# Fitting a minibinder to Gp28

This site on Gp28 poses a mixed chemical problem: nonpolar side chains lie among acidic residues and exposed loop backbone. A binder has to cover the oily patches while offering partners to the polar groups it shields from water. All structures and binding outcomes described here come from computation rather than measurement.

Target sequence: MAATLKLGTKIPGTSAEGNITTLWVPTIANIKAPTLDELNAGTDISNYVMLGGWSFSPSQDSVSDQRENTTQDFGAPGRKSAGDISIEVIDNTNTEHQDQNEAVTLMAENNEGFIVRRRGMATDAPLAAGQKLTVVAVRCGEKQVINPDANTMIRSKIPLFAKAPGWESETAAIAAPAAGKTGA

Starting 72-residue minibinder: SFSFLIYYSAAKAAGLTKRQRRKFLRLLQKLKNEGASEREADRRLARFVRRNGTPEQRREYRRHLRALLRAQ

Initially, the binder's helix 1 lies against target Trp24 to Pro26, Asn40 to Gly42, and the helical residues Glu102, Thr105 and Leu106. Helix 2 meets the target between Gln98 and Ala108, while helix 4 reaches target Pro26 and Thr27. Each step mutates the template, meaning the best design so far, and is compared with it. Mutations always refer to the binder.

## Step 1

Q: What does p.Ala13Leu do in helix 1?

A: It ranks far better and becomes the template. Alanine has no stable target contact, whereas leucine reaches target Ala41, and binder Tyr8 gains a hydrogen bond to target Glu102. The longer side chain probably helps by covering more nonpolar surface.

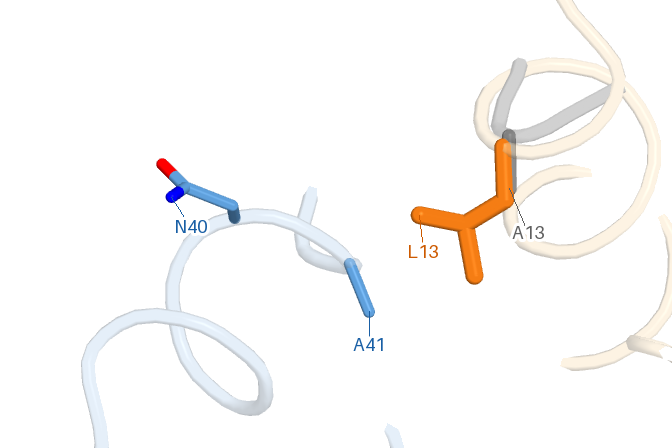
Close-up of p.Ala13Leu, with the old side chain in gray, the new one in orange, and target Asn40 and Ala41 in blue. Throughout, dashed lines are the polar contacts of just the one model drawn; some don't hold up in repeat predictions, and the text doesn't count them.

## Step 2

Q: How does p.Leu5Ser fare in helix 1?

A: The modelled interface deteriorates sharply, so leucine stays. Serine trades packing against target Trp24, Val25 and Pro26 for a hydrogen bond to Trp24, apparently poor compensation on a nonpolar patch. Binder Phe2 also loses its backbone hydrogen bond to target Asn111.

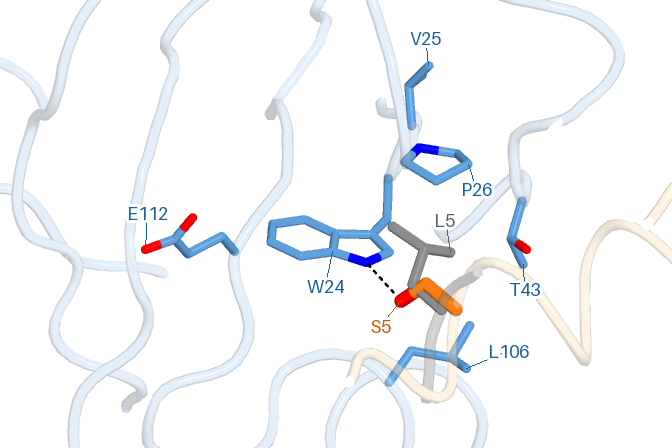
p.Leu5Ser beside target Trp24, Val25 and Pro26.

## Step 3

Q: What follows from p.Leu25Pro in helix 2?

A: It is predicted to impair binding greatly and is dropped. Leucine nestles against target Asn101, Glu102, Thr105 and Leu106, while proline retains only Thr105. Hydrogen bonds to target Asn40 and Asn111 vanish too. Proline lacks a backbone NH and may distort the helix.

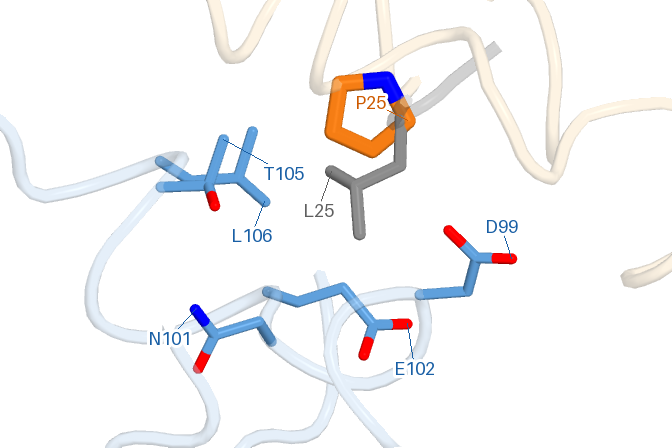
p.Leu25Pro with target Asn101, Glu102, Thr105 and Leu106.

## Step 4

Q: What happens with p.Leu13Phe + p.Leu68Phe, in helices 1 and 4?

A: The pair ranks far worse, and the template stands. Binder Leu13 rests on target Ala41 and binder Leu68 on target Pro26, but the variant cannot be placed reliably on Gp28. The rings may be too bulky, though neither can be blamed individually.

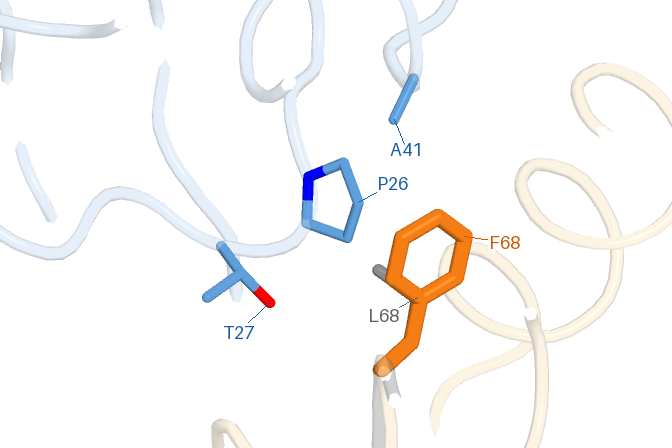
p.Leu68Phe near target Pro26, Thr27 and Ala41.

## Step 5

Q: How does the design respond to p.Arg26His in helix 2?

A: It underperforms heavily in silico, so arginine remains. The salt bridge to target Asp99 disappears, histidine finds no lasting partner, and binder Gln29 loses its hydrogen bond to the backbone of target Gln98. Shorter and mostly neutral, histidine seems ill suited to reaching this acidic loop.

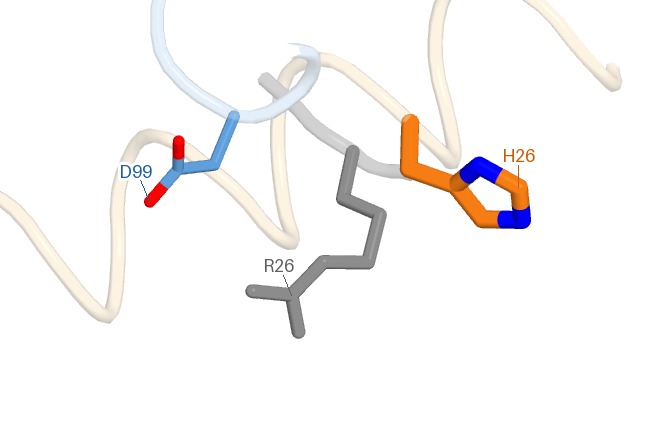
p.Arg26His and target Asp99.

## Step 6

Q: What comes of p.Phe4Tyr + p.Lys32Gln, in helices 1 and 2?

A: The modelled interface improves, and both mutations enter the template. Tyrosine keeps phenylalanine's contacts with target Leu106 and Ala108 and its backbone hydrogen bond to Asn111, and now also leans against Asn111. Glutamine hydrogen-bonds to the backbone of target Thr105, replacing lysine's bond to the Val104 backbone and its contact with Ala108.

Elsewhere, binder Arg26 exchanges its salt bridge for packing against target Gln98 and Asp99, and binder Leu68 loosens from target Pro26. Neither mutation can be credited separately.

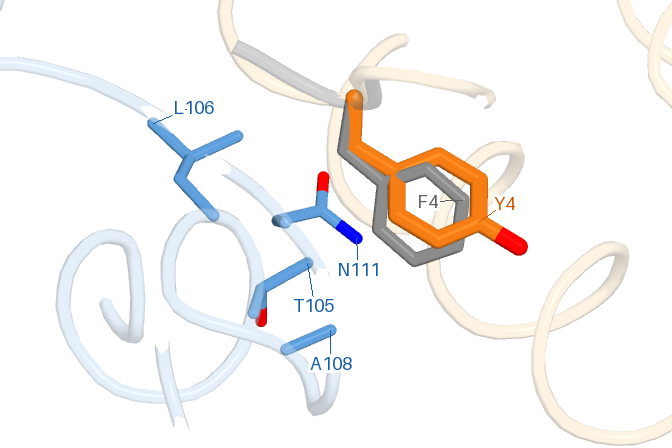
p.Phe4Tyr among target Thr105, Leu106, Ala108 and Asn111.

## Step 7

Q: Where does p.Ser9Ala, in helix 1, rank?

A: It ranks worse and is set aside. Serine hydrogen-bonds to the backbone of target Ala41, whereas alanine only grazes target Pro26 and Ala41. The missing hydroxyl is the likely cause.

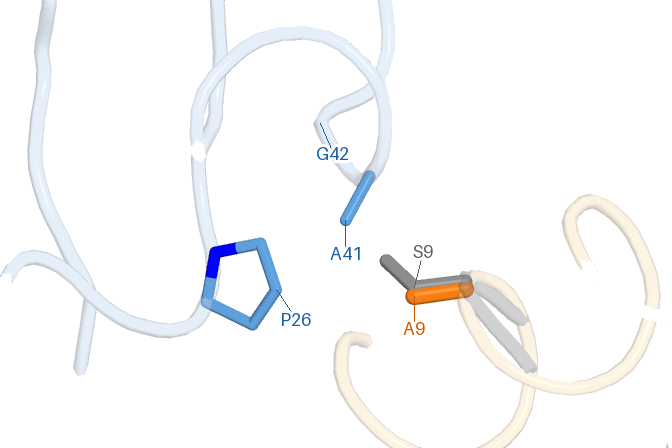
p.Ser9Ala next to target Pro26, Ala41 and Gly42.

## Step 8

Q: What is the effect of p.Leu5Thr + p.Arg22Gln, in helices 1 and 2?

A: Together they are predicted to impair binding, and neither is kept. Threonine hydrogen-bonds to target Trp24 and still touches Trp24 and Pro26, but gives up Val25. Glutamine retains arginine's contact with target Asp99 but not Gln100. Binder Tyr4 and Leu25 also lose contacts, and either mutation could be responsible.

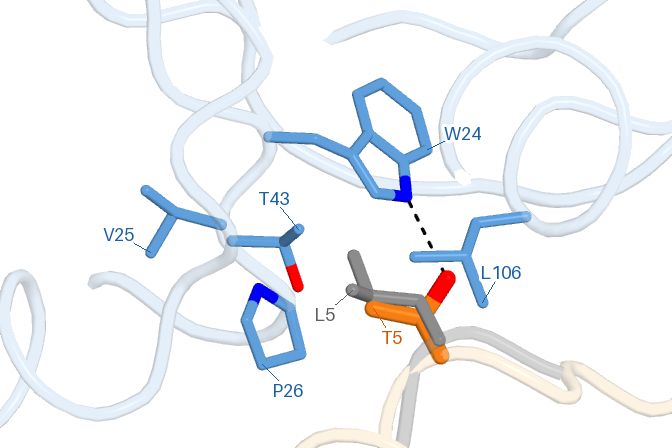
p.Leu5Thr beside target Trp24, Val25 and Pro26.

## Step 9

Q: What does p.Leu25Ala do in helix 2?

A: It ranks far worse, so leucine stays. With the side chain that spans target Asn101, Glu102, Thr105 and Leu106 cut to a methyl, no dependable bound arrangement emerges. Alanine suits helices, which suggests that lost packing matters here, beyond any distortion caused by proline.

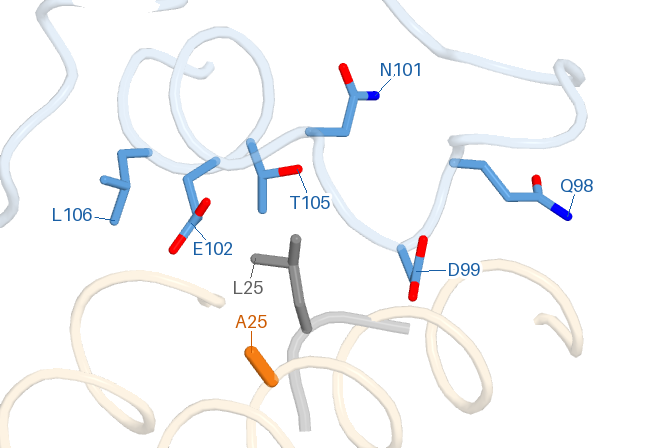
p.Leu25Ala with target Asn101, Glu102, Thr105 and Leu106.

## Step 10

Q: How does p.Ser1Asn fare at the binder's N-terminus?

A: The ranking is about the same, and the template keeps serine. Both residues merely brush target Asn110, so this loop position probably contributes little.

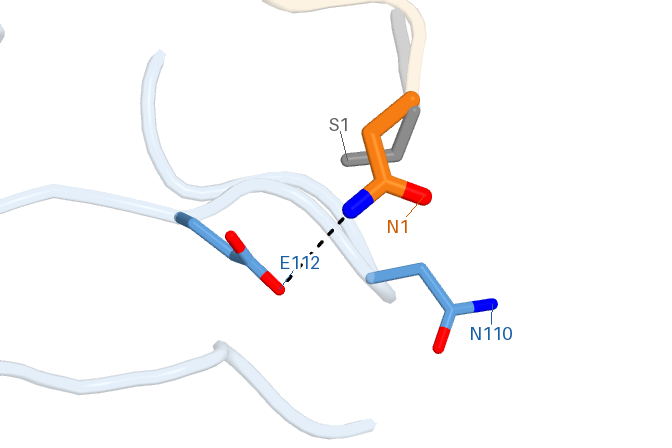
p.Ser1Asn near target Asn110 and Glu112.

## Step 11

Q: What results from p.Leu5Phe + p.Arg22Ile, in helices 1 and 2?

A: The modelled interface deteriorates greatly, and both are discarded. Phenylalanine covers target Trp24, Val25 and Pro26 as leucine does and adds Leu106, while isoleucine keeps target Asp99 but loses Gln100. Binder Tyr4 loses its contact with target Ala108 and its backbone bond to Asn111, and binder Leu25 leaves target Asn101. The ring may displace its neighbors, but removing arginine could matter as much.

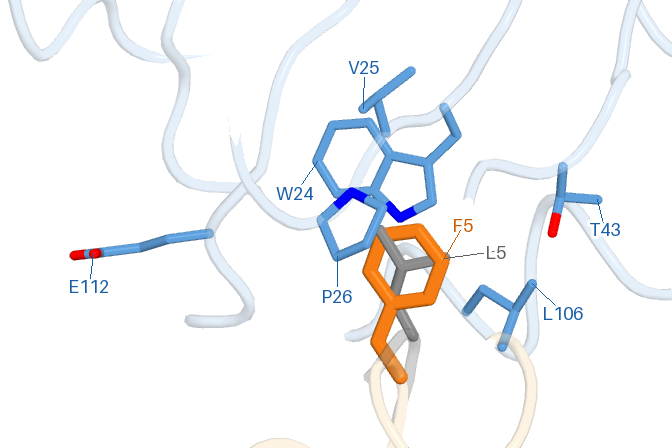
p.Leu5Phe with target Trp24, Val25, Pro26 and Leu106.

## Step 12

Q: How does p.Leu68Tyr, in helix 4, compare with the template?

A: It underperforms in silico and is not carried forward. Tyrosine settles against target Pro26 and Thr27, which leucine only skims, but binder Ala71 loses its contact with Thr27. The ring may prop the end of the helix away from the target.

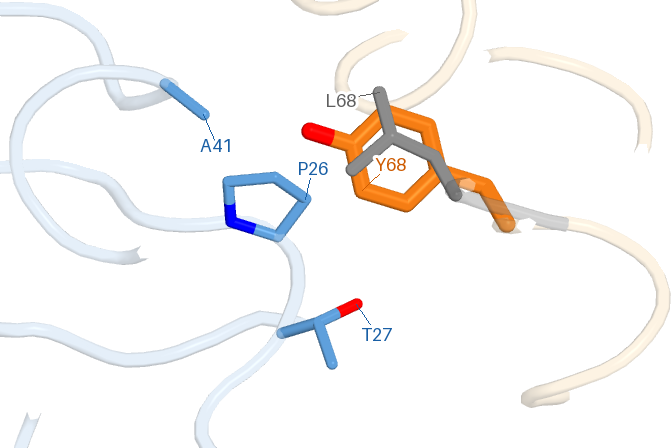
p.Leu68Tyr near target Pro26, Thr27 and Ala41.

## Step 13

Q: What happens with p.Tyr8Arg in helix 1?

A: It is predicted to impair binding severely, so tyrosine remains. The ring lies against target Glu102 and Leu106, with its hydroxyl bonded to Glu102, whereas the arginine variant has no trustworthy placement. Although arginine could in principle pair with glutamate, a flexible charged chain is probably a poor substitute for the ring.

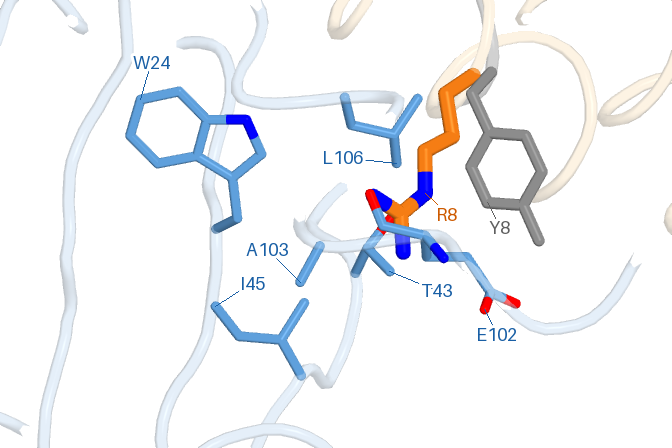
p.Tyr8Arg overlaid on the template's pose, with target Thr43, Glu102 and Leu106.

## Step 14

Q: What does p.Ser3Thr do in the binder's N-terminal loop?

A: It performs about equally in silico, leaving the template unchanged. Either residue makes only glancing contact with target Asn111 and Glu112, so the extra methyl appears to have little to engage.

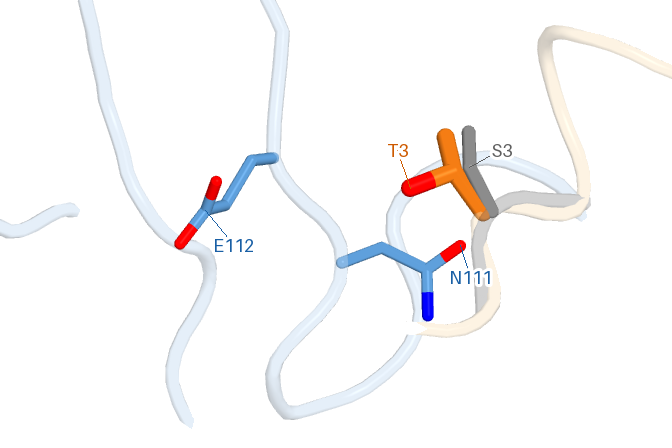
p.Ser3Thr beside target Asn111 and Glu112.

## Step 15

Q: Where does p.Tyr8Phe, in helix 1, rank?

A: It ranks roughly level, and the template retains tyrosine. Phenylalanine gives up the hydrogen bond to target Glu102 but preserves the packing against Glu102 and Leu106. Together with the arginine result, this suggests that the ring matters more than its hydroxyl.

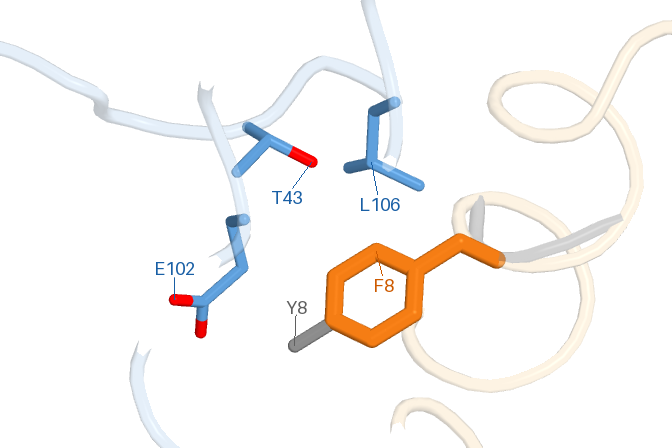
p.Tyr8Phe with target Thr43, Glu102 and Leu106.

## Step 16

Q: What follows from p.Ile6Leu in helix 1?

A: The design ranks worse, so isoleucine stays. Both isomers sit at the fringe of target Pro26, and the contacts do not explain the difference.

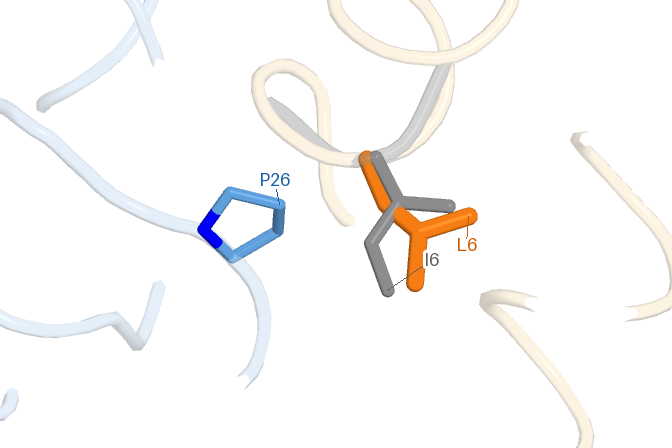
p.Ile6Leu and target Pro26.

## Step 17

Q: How does p.Leu28His fare in helix 2?

A: It underperforms by a wide margin in silico and is dropped. Both residues have only faint contact with target Thr105 and Leu106. Binder Arg26 regains its salt bridge to target Asp99 but leaves Gln98, while binder Tyr4 and Leu25 lose target Ala108 and Asn101, respectively. A polar ring may disturb the binder's own packing and shift these side chains.

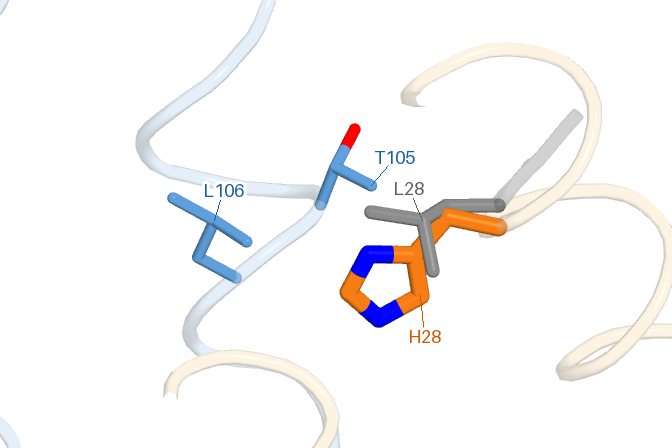
p.Leu28His near target Thr105 and Leu106.

## Step 18

Q: How does p.Leu28Ile fare at the same position?

A: It outperforms the template in silico and replaces it. Like leucine, isoleucine scarcely reaches target Thr105 and Leu106. Binder Ser3 gains contact with target Asn111, while binder Tyr4 loses its backbone bond to that residue and its contact with target Ala108. These shifts do not clearly explain the gain, which might arise from packing within the binder.

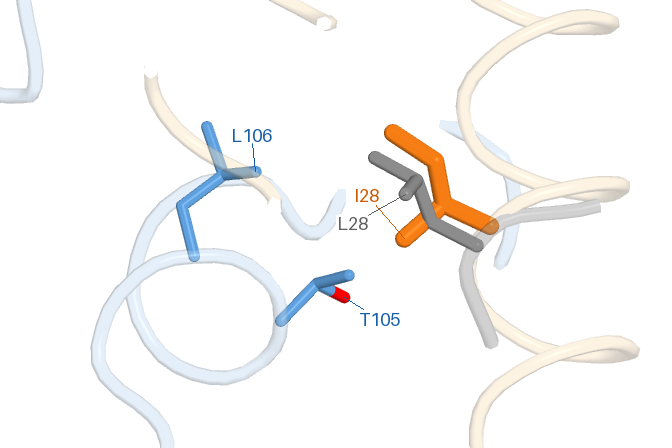
p.Leu28Ile near target Thr105 and Leu106.

## What the predictions favor

The best design carries p.Phe4Tyr + p.Ala13Leu + p.Leu28Ile + p.Lys32Gln. It ranks far better than the start, and its interface is predicted with confidence.

Final sequence: SFSYLIYYSAAKLAGLTKRQRRKFLRLIQKLQNEGASEREADRRLARFVRRNGTPEQRREYRRHLRALLRAQ

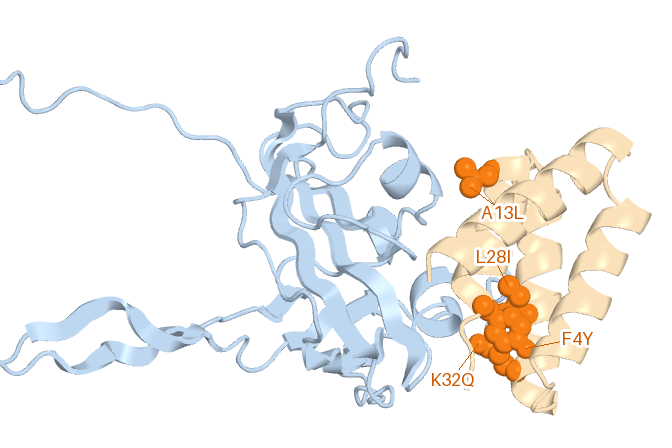
The final complex, with Gp28 in pale blue, the binder in pale orange, and side chains that differ from the start as orange spheres.

The predictions favor a nonpolar framework on binder helices 1 and 2. That means leucine at position 5 over target Trp24 to Pro26, leucine at 13 against target Ala41, and leucine at 25 against target Asn101, Glu102, Thr105 and Leu106. Binder position 8 calls for an aromatic ring, either tyrosine or phenylalanine.

Around this framework, they favor polar side chains that reach the target's loops: binder Ser9 for the backbone of target Ala41, and binder Arg26 for target Gln98 and Asp99, with or without a salt bridge. Binder Tyr4 and Gln32 are supported only as a pair. Binder Lys12, Arg22 and Gln29 also make polar contacts, though none is tested alone. At binder positions 6 and 28, isoleucine is preferred to leucine despite little target contact, while positions 1 and 3 tolerate the modest swaps tried.

The predictions argue against shrinking binder Leu5 or Leu25, replacing the ring at 8 with arginine, removing the hydroxyl at 9, or placing histidine at 26 or 28. Added aromatic bulk is disfavored at 68 and, on the weaker evidence of paired mutations, at 5 and 13.